# Mutational analysis of a nanobody designed against YhbY

The target is the ribosome assembly RNA-binding protein YhbY from Eubacteriales.

Target sequence: MAINGNQRAYLRAEANSLDSLLHIGKDDVNENIITELDNLLRTRELVKVTVLKTNTTPIKELANDLAEKTAADIVQVIGRKFVLYKFSEELAKKGKTIYNL

Starting nanobody, numbered sequentially along the chain: QVQLVESGGGSVQAGGSLRLSCAASGSTSSIWVMGWFRQAPGKEREGVAALRTRSGRTYYADSVKGRFTVSLDNAKNTVYLQMNSLKPEDTALYYCAAGLILYGYSLEPEDYDYWGQGTQVTVSA

Folding the sequences together gives this model.
């Protein structure tokens, strides 16, 4: 189920203290980047991504494309960073989901 | 820049059907979600249905599930809202909206960047 505006506001506050776990450089989105992002979302649920200046793709297009390909929700797009959220069924089975939604 | 033009509104008896259209023009390749919203007099604008333009994923308000269907004709850059089994409480001004960023809950009006002028739907008892 997609997050609503209140849940997104909560996640934006949580994301302020996050470091970027994925940096997208000169190469555009590929299977390796998607696989890495899927793994990060599965284990962390909330993931900050930085797009390096060497990548000329518009940030909104990258964020939208990756959100669709990973079935994640966009929490925030600011500057050259964006934050994705995805509920982890793996963590939920263990009672270890990280964020209180 | 995106322009949205709704059409297809009108008056219908309860139980009837209407099909709304929203033609998008301008920078349509930047649109990632299309939504339908409605506003009755004295009420806040509420989300009705939305469609993500790339995946085709759809979202519906609980009040319209099973009765309304949103669809997209990519060739015409036109989104449709098929409204069946209409009720008097569906009476409202219906707006088309376009969003450039895929925020999670697609029925939030604050998440949309461009809006049409609206088309009136009136359902008589």

All structures and binding effects described here are computed, and would need experiments to confirm them.

## CDR loops at the target's helix and strand

L100P+I101D, in CDR3, is expected to reduce affinity sharply. In the starting design, Leu100 makes a backbone hydrogen bond to target Asn64, and Ile101 rests on target Lys60, Ile74 and Val77. The variant has no reliable binding pose, perhaps because proline constrains the loop or aspartate brings charge to a nonpolar patch. The starting design remains the template, the best design so far and the parent of the next variant.

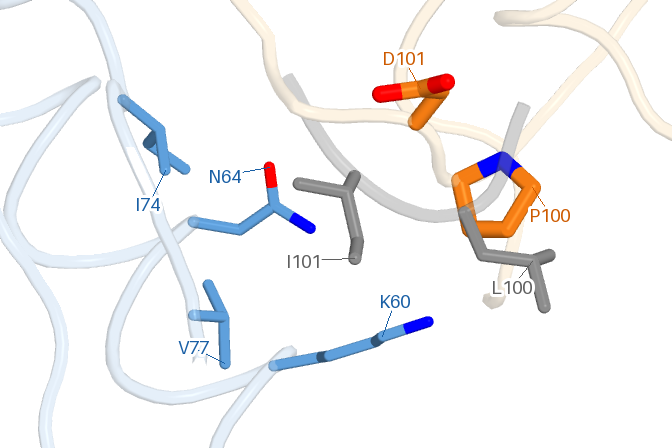
L100P+I101D, with old side chains in gray, new ones in orange, and target Lys60, Asn64, Ile74 and Val77 in blue. The close-ups each come from a single predicted structure, whose polar contacts are dashed; the text goes by what most predictions agree on, which may be fewer bonds.

W32Y, in CDR1, is predicted to be strongly deleterious. Trp32 lies across Asn64, Asp65 and Glu68 of a target helix, and with tyrosine no dependable complex emerges. The smaller ring may cover too little of this surface.

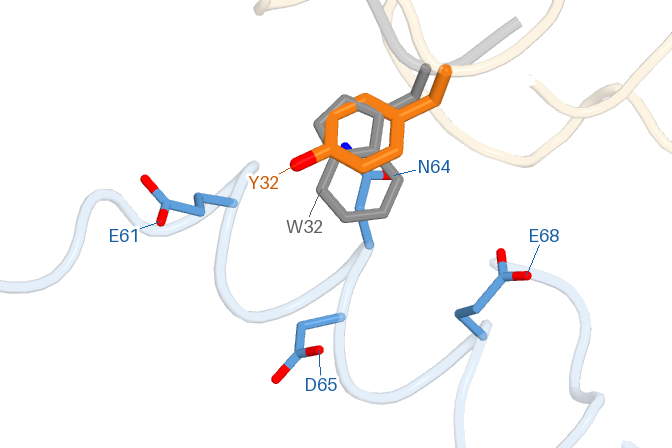
W32Y beside target Glu61, Asn64, Asp65 and Glu68.

With W32N+G104R, predicted affinity falls steeply. The indole is removed, and a long cation replaces CDR3 Gly104, which only grazes the target around Ile3, Arg8 and Asp73. The binding mode is unresolved, and either mutation could be responsible.

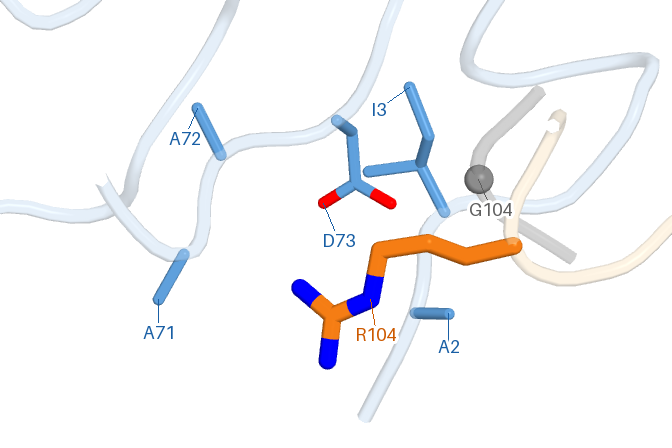
G104R near target Ala2, Ile3 and Asp73.

S55Y+D111E is also expected to reduce affinity greatly. In the template, CDR2 Ser55 hydrogen-bonds to target Glu68, and CDR3 Asp111 forms a salt bridge with target Arg8. The variant cannot be placed with confidence; its larger side chains may disturb the spacing of these polar pairs.

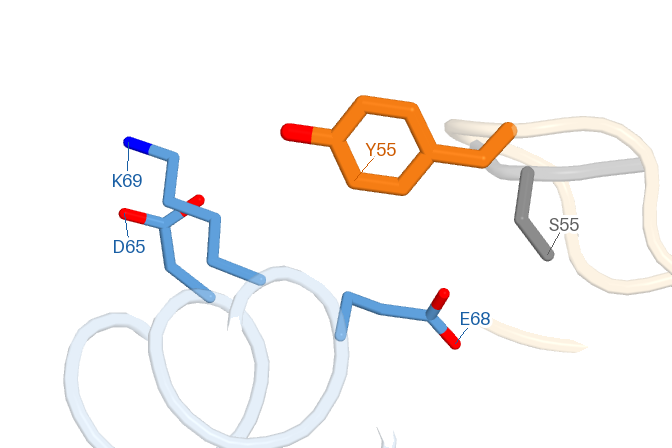
S55Y with target Asp65, Glu68 and Lys69.

L100I+G104V is predicted to be deleterious. Ile100 keeps the backbone bond to target Asn64, while Val104 contacts target Ile3, Arg8, Asp73 and Val75 and pairs with the Ile74 backbone. Although further contacts appear elsewhere, binder Tyr103 leaves target Arg8 and binder Tyr105 loses its backbone bond to target Ile3. A side chain at 104 appears to displace its neighbours.

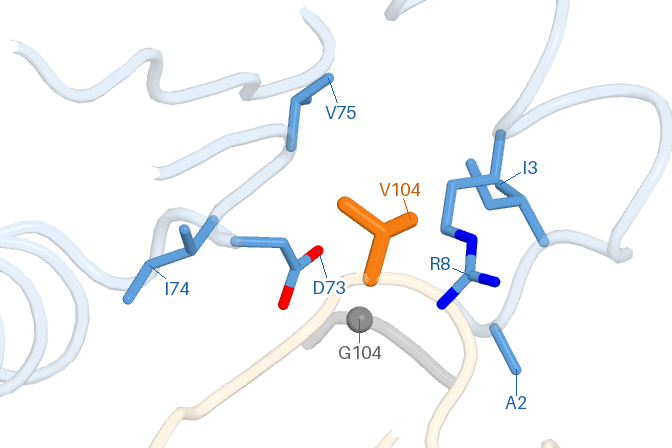
G104V among target Ile3, Arg8, Asp73, Ile74 and Val75.

Predicted affinity falls sharply for W32K+I101E, and no credible pose results. Although lysine might seem suited to the acidic target helix, and glutamate to target Lys60, both charges replace nonpolar surfaces that probably matter more.

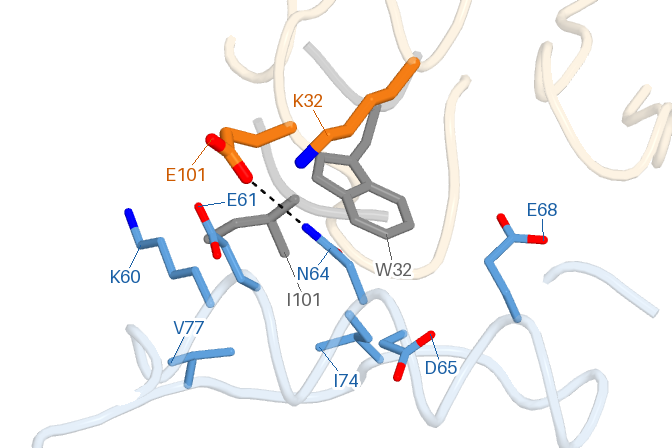
W32K+I101E facing target Lys60, Glu61, Glu68, Ile74 and Val77.

## CDR3 between the target's N-terminus and strand

Y105D+S106Q is expected to enhance affinity and becomes the template. Asp105 retains the backbone bond to target Ile3 and now also sits against Ile3 and Asn4, while binder Glu108 reaches target Gly5. Residue 106 makes no lasting contact before or after. The contacts point to a closer fit of the short aspartate, though the mutations are not tested separately.

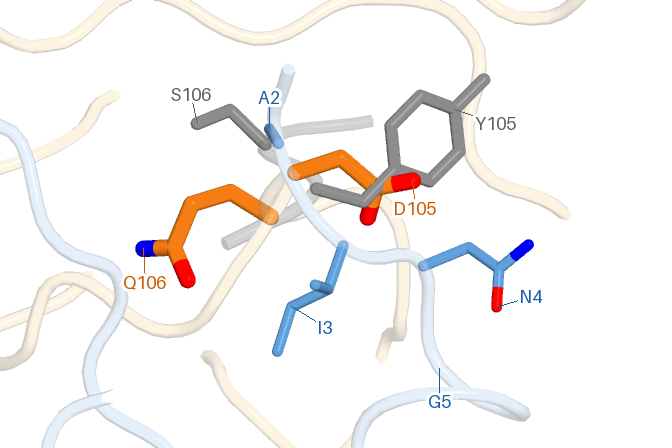
Y105D+S106Q beside target Ala2, Ile3, Asn4 and Gly5.

On this template, I101D+D105F is predicted to be highly deleterious. Asp101 gains a salt bridge with target Lys60 but gives up Ile74 and Val77. Phe105 contacts target Ile3, Arg8 and Asp73 without the backbone bond. Binder Trp32 also loses target Glu61, and binder Leu100 its bond to Asn64. The salt bridge and new CDR2 contacts apparently cannot compensate.

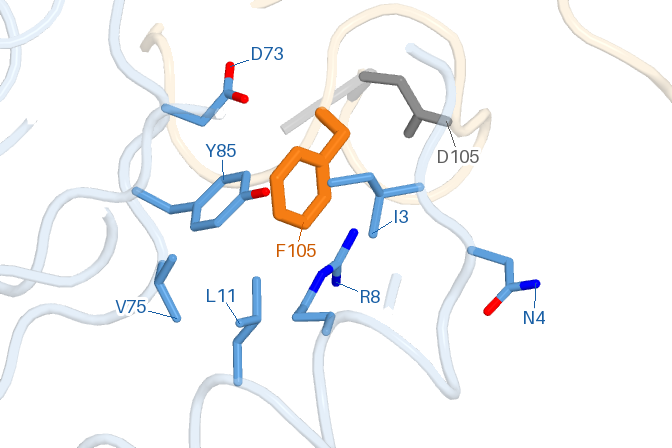
D105F with target Ile3, Asn4, Arg8 and Asp73.

L102V+Y103V lowers predicted affinity. Val102 keeps its backbone bond to target Asn64 and touches Ile74, but loses the leucine's packing against Asn64 and Glu68 and its backbone pairing with Ile74. Val103 still meets target Arg8 and Ile74 but no longer Val75. Adjacent short, β-branched residues may fit this stretch poorly.

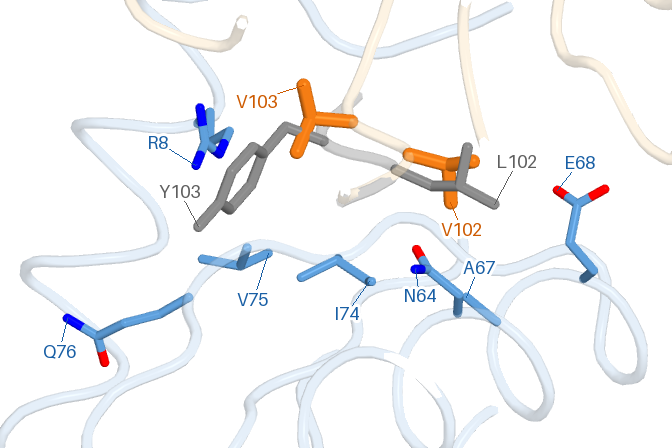
L102V+Y103V near target Arg8, Asn64, Glu68, Ile74 and Val75.

Y103F+G104F is expected to reduce affinity. Phe104 spreads over target Ile3, Arg8, Leu11, Asp73 and Val75 and bonds to the Ile74 backbone, yet Phe103 retains only Ile74. Binder Trp32 and Ile101 lose target Glu61 and Val77, respectively. As with valine, filling position 104 coincides with losses nearby, although the missing tyrosine hydroxyl may contribute.

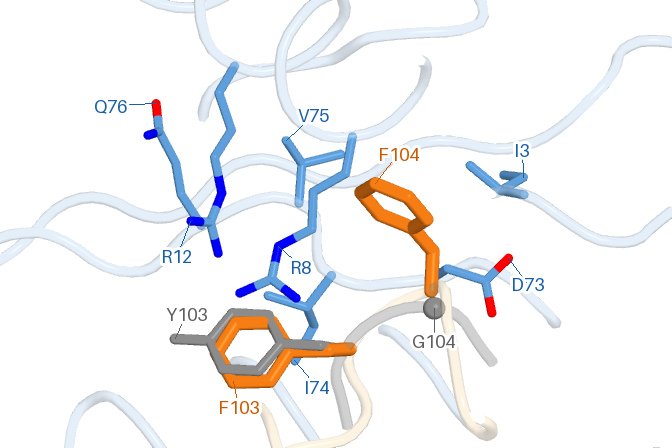
Y103F+G104F against target Ile3, Arg8, Asp73, Ile74 and Val75.

Y59Q+Y103Q is predicted to be deleterious. CDR2 residue 59 loses target Ala2, and Gln103 keeps target Arg8 but leaves Ile74 and Val75. The backbone bond from binder Leu102 to Ile74 also disappears. Flexible, polar glutamine is probably a poor substitute for a ring on these nonpolar surfaces.

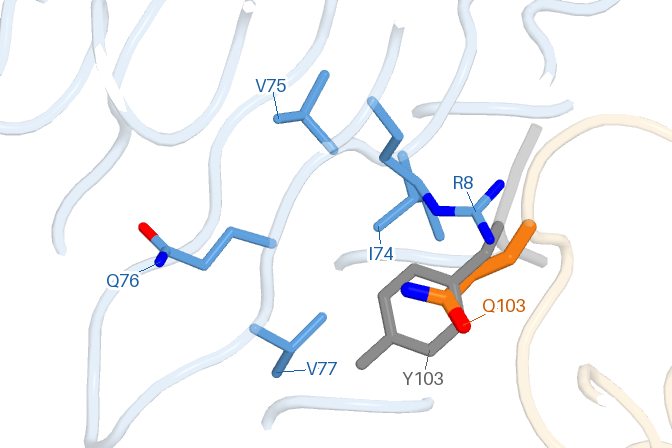
Y103Q with target Arg8, Ile74 and Val75.

Predicted affinity rises with I101V, which is carried forward. Valine holds target Lys60 and Ile74 but no longer reaches Val77, and binder Arg57 gains a salt bridge with target Glu68. The local contacts do not explain the gain; a smaller, still nonpolar side chain may let the loop settle better.

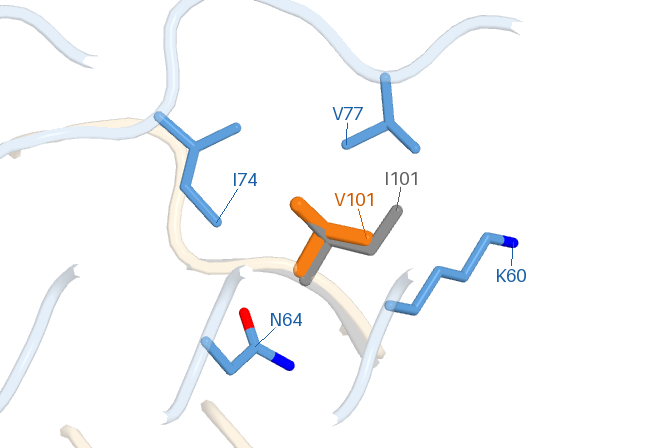
I101V beside target Lys60, Asn64, Ile74 and Val77.

L102A+Q106S is predicted to be beneficial and gives the new template. Ala102 keeps only the backbone bond to target Asn64, and the restored Ser106 has no stable contact. Binder Ser55 and Arg57 lose their bonds to target Glu68, but Val101 now reaches target Val77 and Tyr103 extends to target Gln76 and Val77. Less bulk at 102 may allow CDR3 to lie closer along the strand.

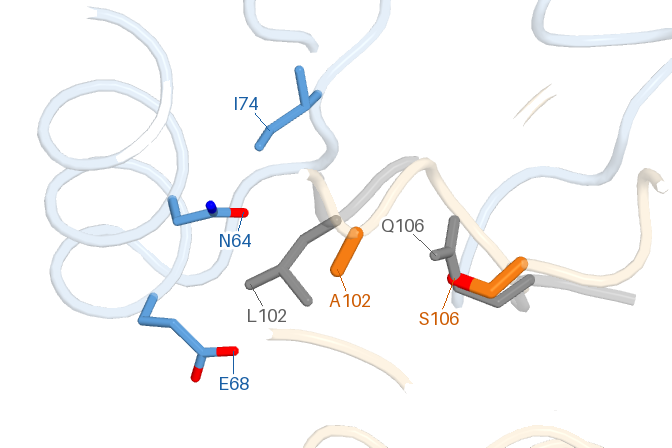
L102A+Q106S with target Asn64, Glu68 and Ile74.

## CDR1 on the acidic helix

W32T is expected to reduce affinity. In the template, Trp32 hydrogen-bonds to target Glu61 and covers Glu61, Asn64 and Glu68, whereas threonine touches only Asn64. Together with W32Y, this suggests that the helix favors the breadth of an indole and the placement of its NH.

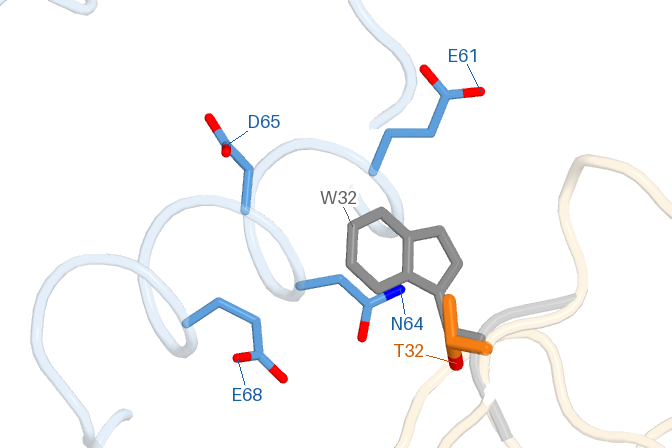
W32T against target Glu61, Asn64, Asp65 and Glu68.

For W32H+V101H, predicted affinity falls far below that of the template, and no trustworthy pose is found. Histidine offers less surface than tryptophan at 32, and may be too polar or bulky for the site that Val101 occupies beside target Ile74 and Val77.

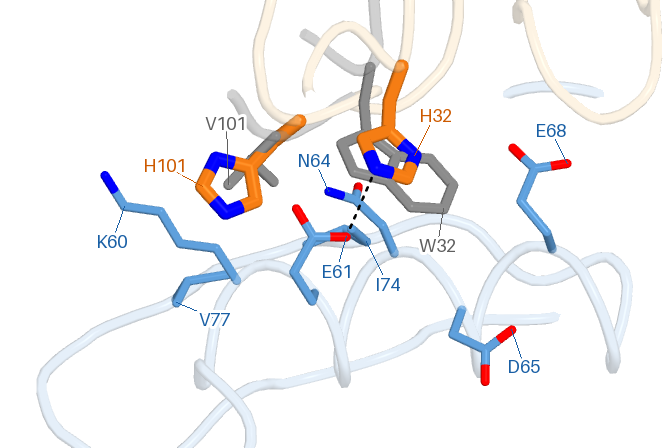
W32H+V101H near target Lys60, Glu61, Asn64, Ile74 and Val77.

## The N-terminal edge and flanking salt bridges

Y59F+D111N is predicted to be deleterious. Phe59 preserves the contact with target Ala2, while Asn111 turns the salt bridge with target Arg8 into a hydrogen bond. The lost charge is the likelier cause, though neither mutation is isolated.

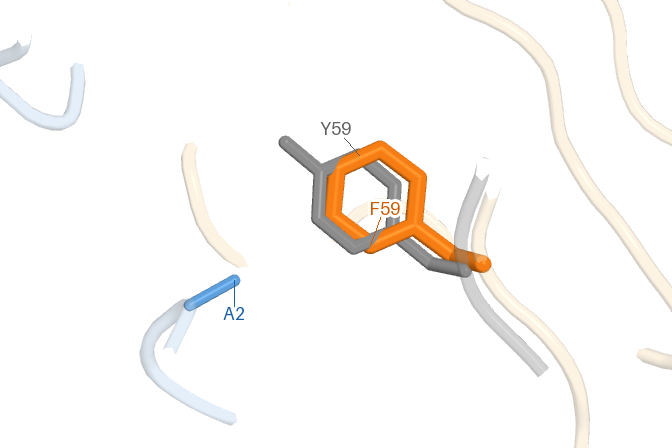
Y59F beside target Ala2.

Predicted affinity also falls with Y103L+D105E. Leu103 retains target Arg8 and Ile74 but loses Val75, Gln76 and Val77. Glu105 keeps the aspartate's contacts and adds target Ala2, so reduced coverage of the strand is the more plausible explanation.

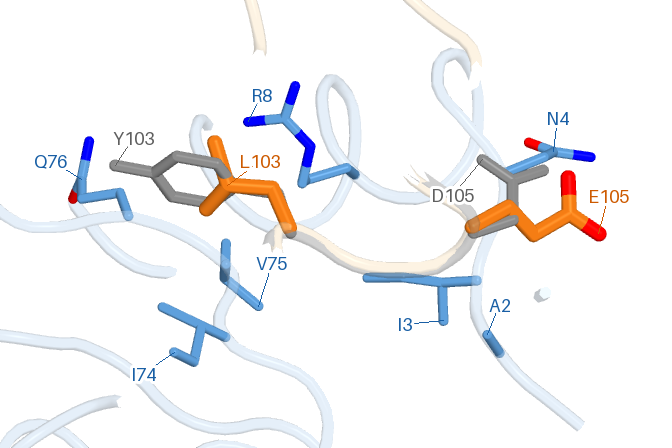
Y103L+D105E with target Ile3, Asn4, Arg8, Ile74 and Val75.

R52E+E108K is expected to reduce affinity severely. CDR2 residue 52 loses its salt bridge with target Glu68, which glutamate would tend to repel, and Lys108 leaves target Gly5. Binder Trp32 and Tyr59 lose target Glu61 and Ala2, respectively. New salt bridges from binder Asp111 and Asp113 to target Arg12 and Lys60 seem insufficient to offset these losses.

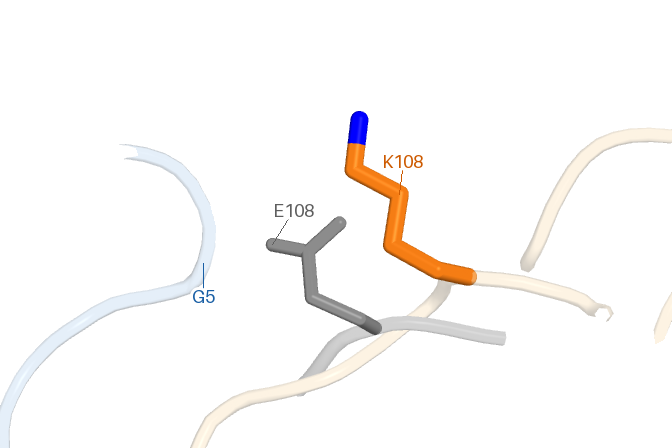
E108K near target Gly5.

Y59I+D105M is predicted to be strongly deleterious. Ile59 no longer reaches target Ala2. Met105 touches Ala2 instead, but forfeits the backbone bond to target Ile3 and the packing against Ile3 and Asn4, and binder Tyr103 loses target Val77. As in the Phe105 variant, a hydrophobic replacement accompanies loss of the backbone pairing, which may anchor this end of the loop.

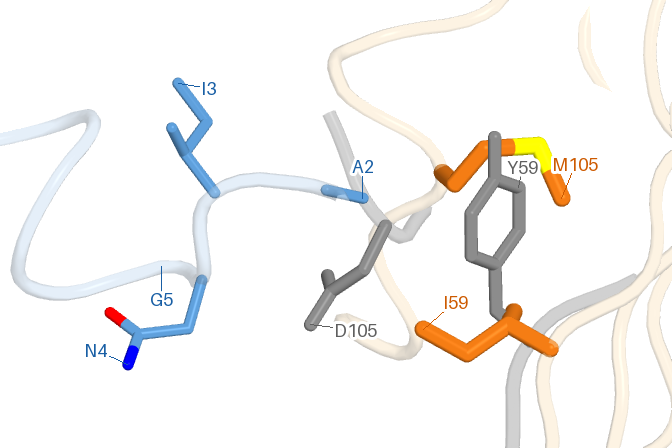
Y59I+D105M beside target Ala2, Ile3, Asn4 and Gly5.

## The interface as a whole

The best design carries I101V+L102A+Y105D. Its predicted affinity is far above that of the starting nanobody, and its interface is modelled with confidence.

Final sequence: QVQLVESGGGSVQAGGSLRLSCAASGSTSSIWVMGWFRQAPGKEREGVAALRTRSGRTYYADSVKGRFTVSLDNAKNTVYLQMNSLKPEDTALYYCAAGLVAYGDSLEPEDYDYWGQGTQVTVSA

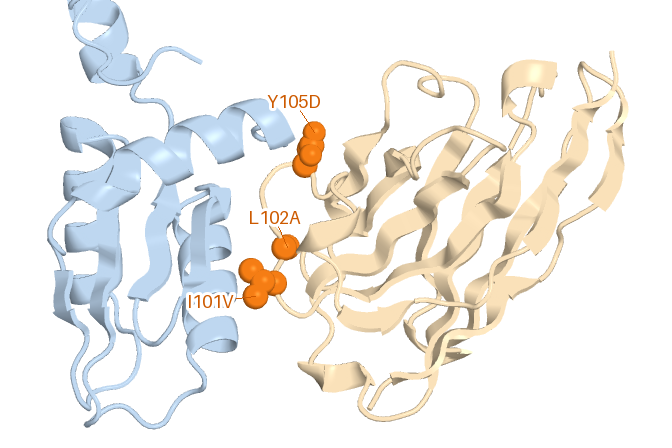
The final complex, with the target in pale blue, the binder in pale orange and side chains that differ from the start as orange spheres.

The predictions favor a binder that covers the target's acidic helix with Trp32 and lays CDR3 along the strand from Ile74 to Val77. Within CDR3 they favor a compact nonpolar residue at 101, a small one at 102, tyrosine at 103 and glycine at 104. Backbone hydrogen bonds tie binder residues 100 and 102 to target Asn64, and a short, polar Asp105 to target Ile3. At the flanks, binder Arg52 and Asp111 complement target Glu68 and Arg8, while binder Tyr59 and Glu108 rest on target Ala2 and Gly5.

The predictions disfavor replacing Trp32, placing charged or polar residues at 101, adding bulk at 104, putting hydrophobic residues at 105, and removing the charges at 52 or 111. Only the preferences for Trp32 and for valine over isoleucine at 101 rest on single mutations; the others are inferred from pairs. Added contacts tend not to raise predicted affinity when they displace the loop's packing on the strand.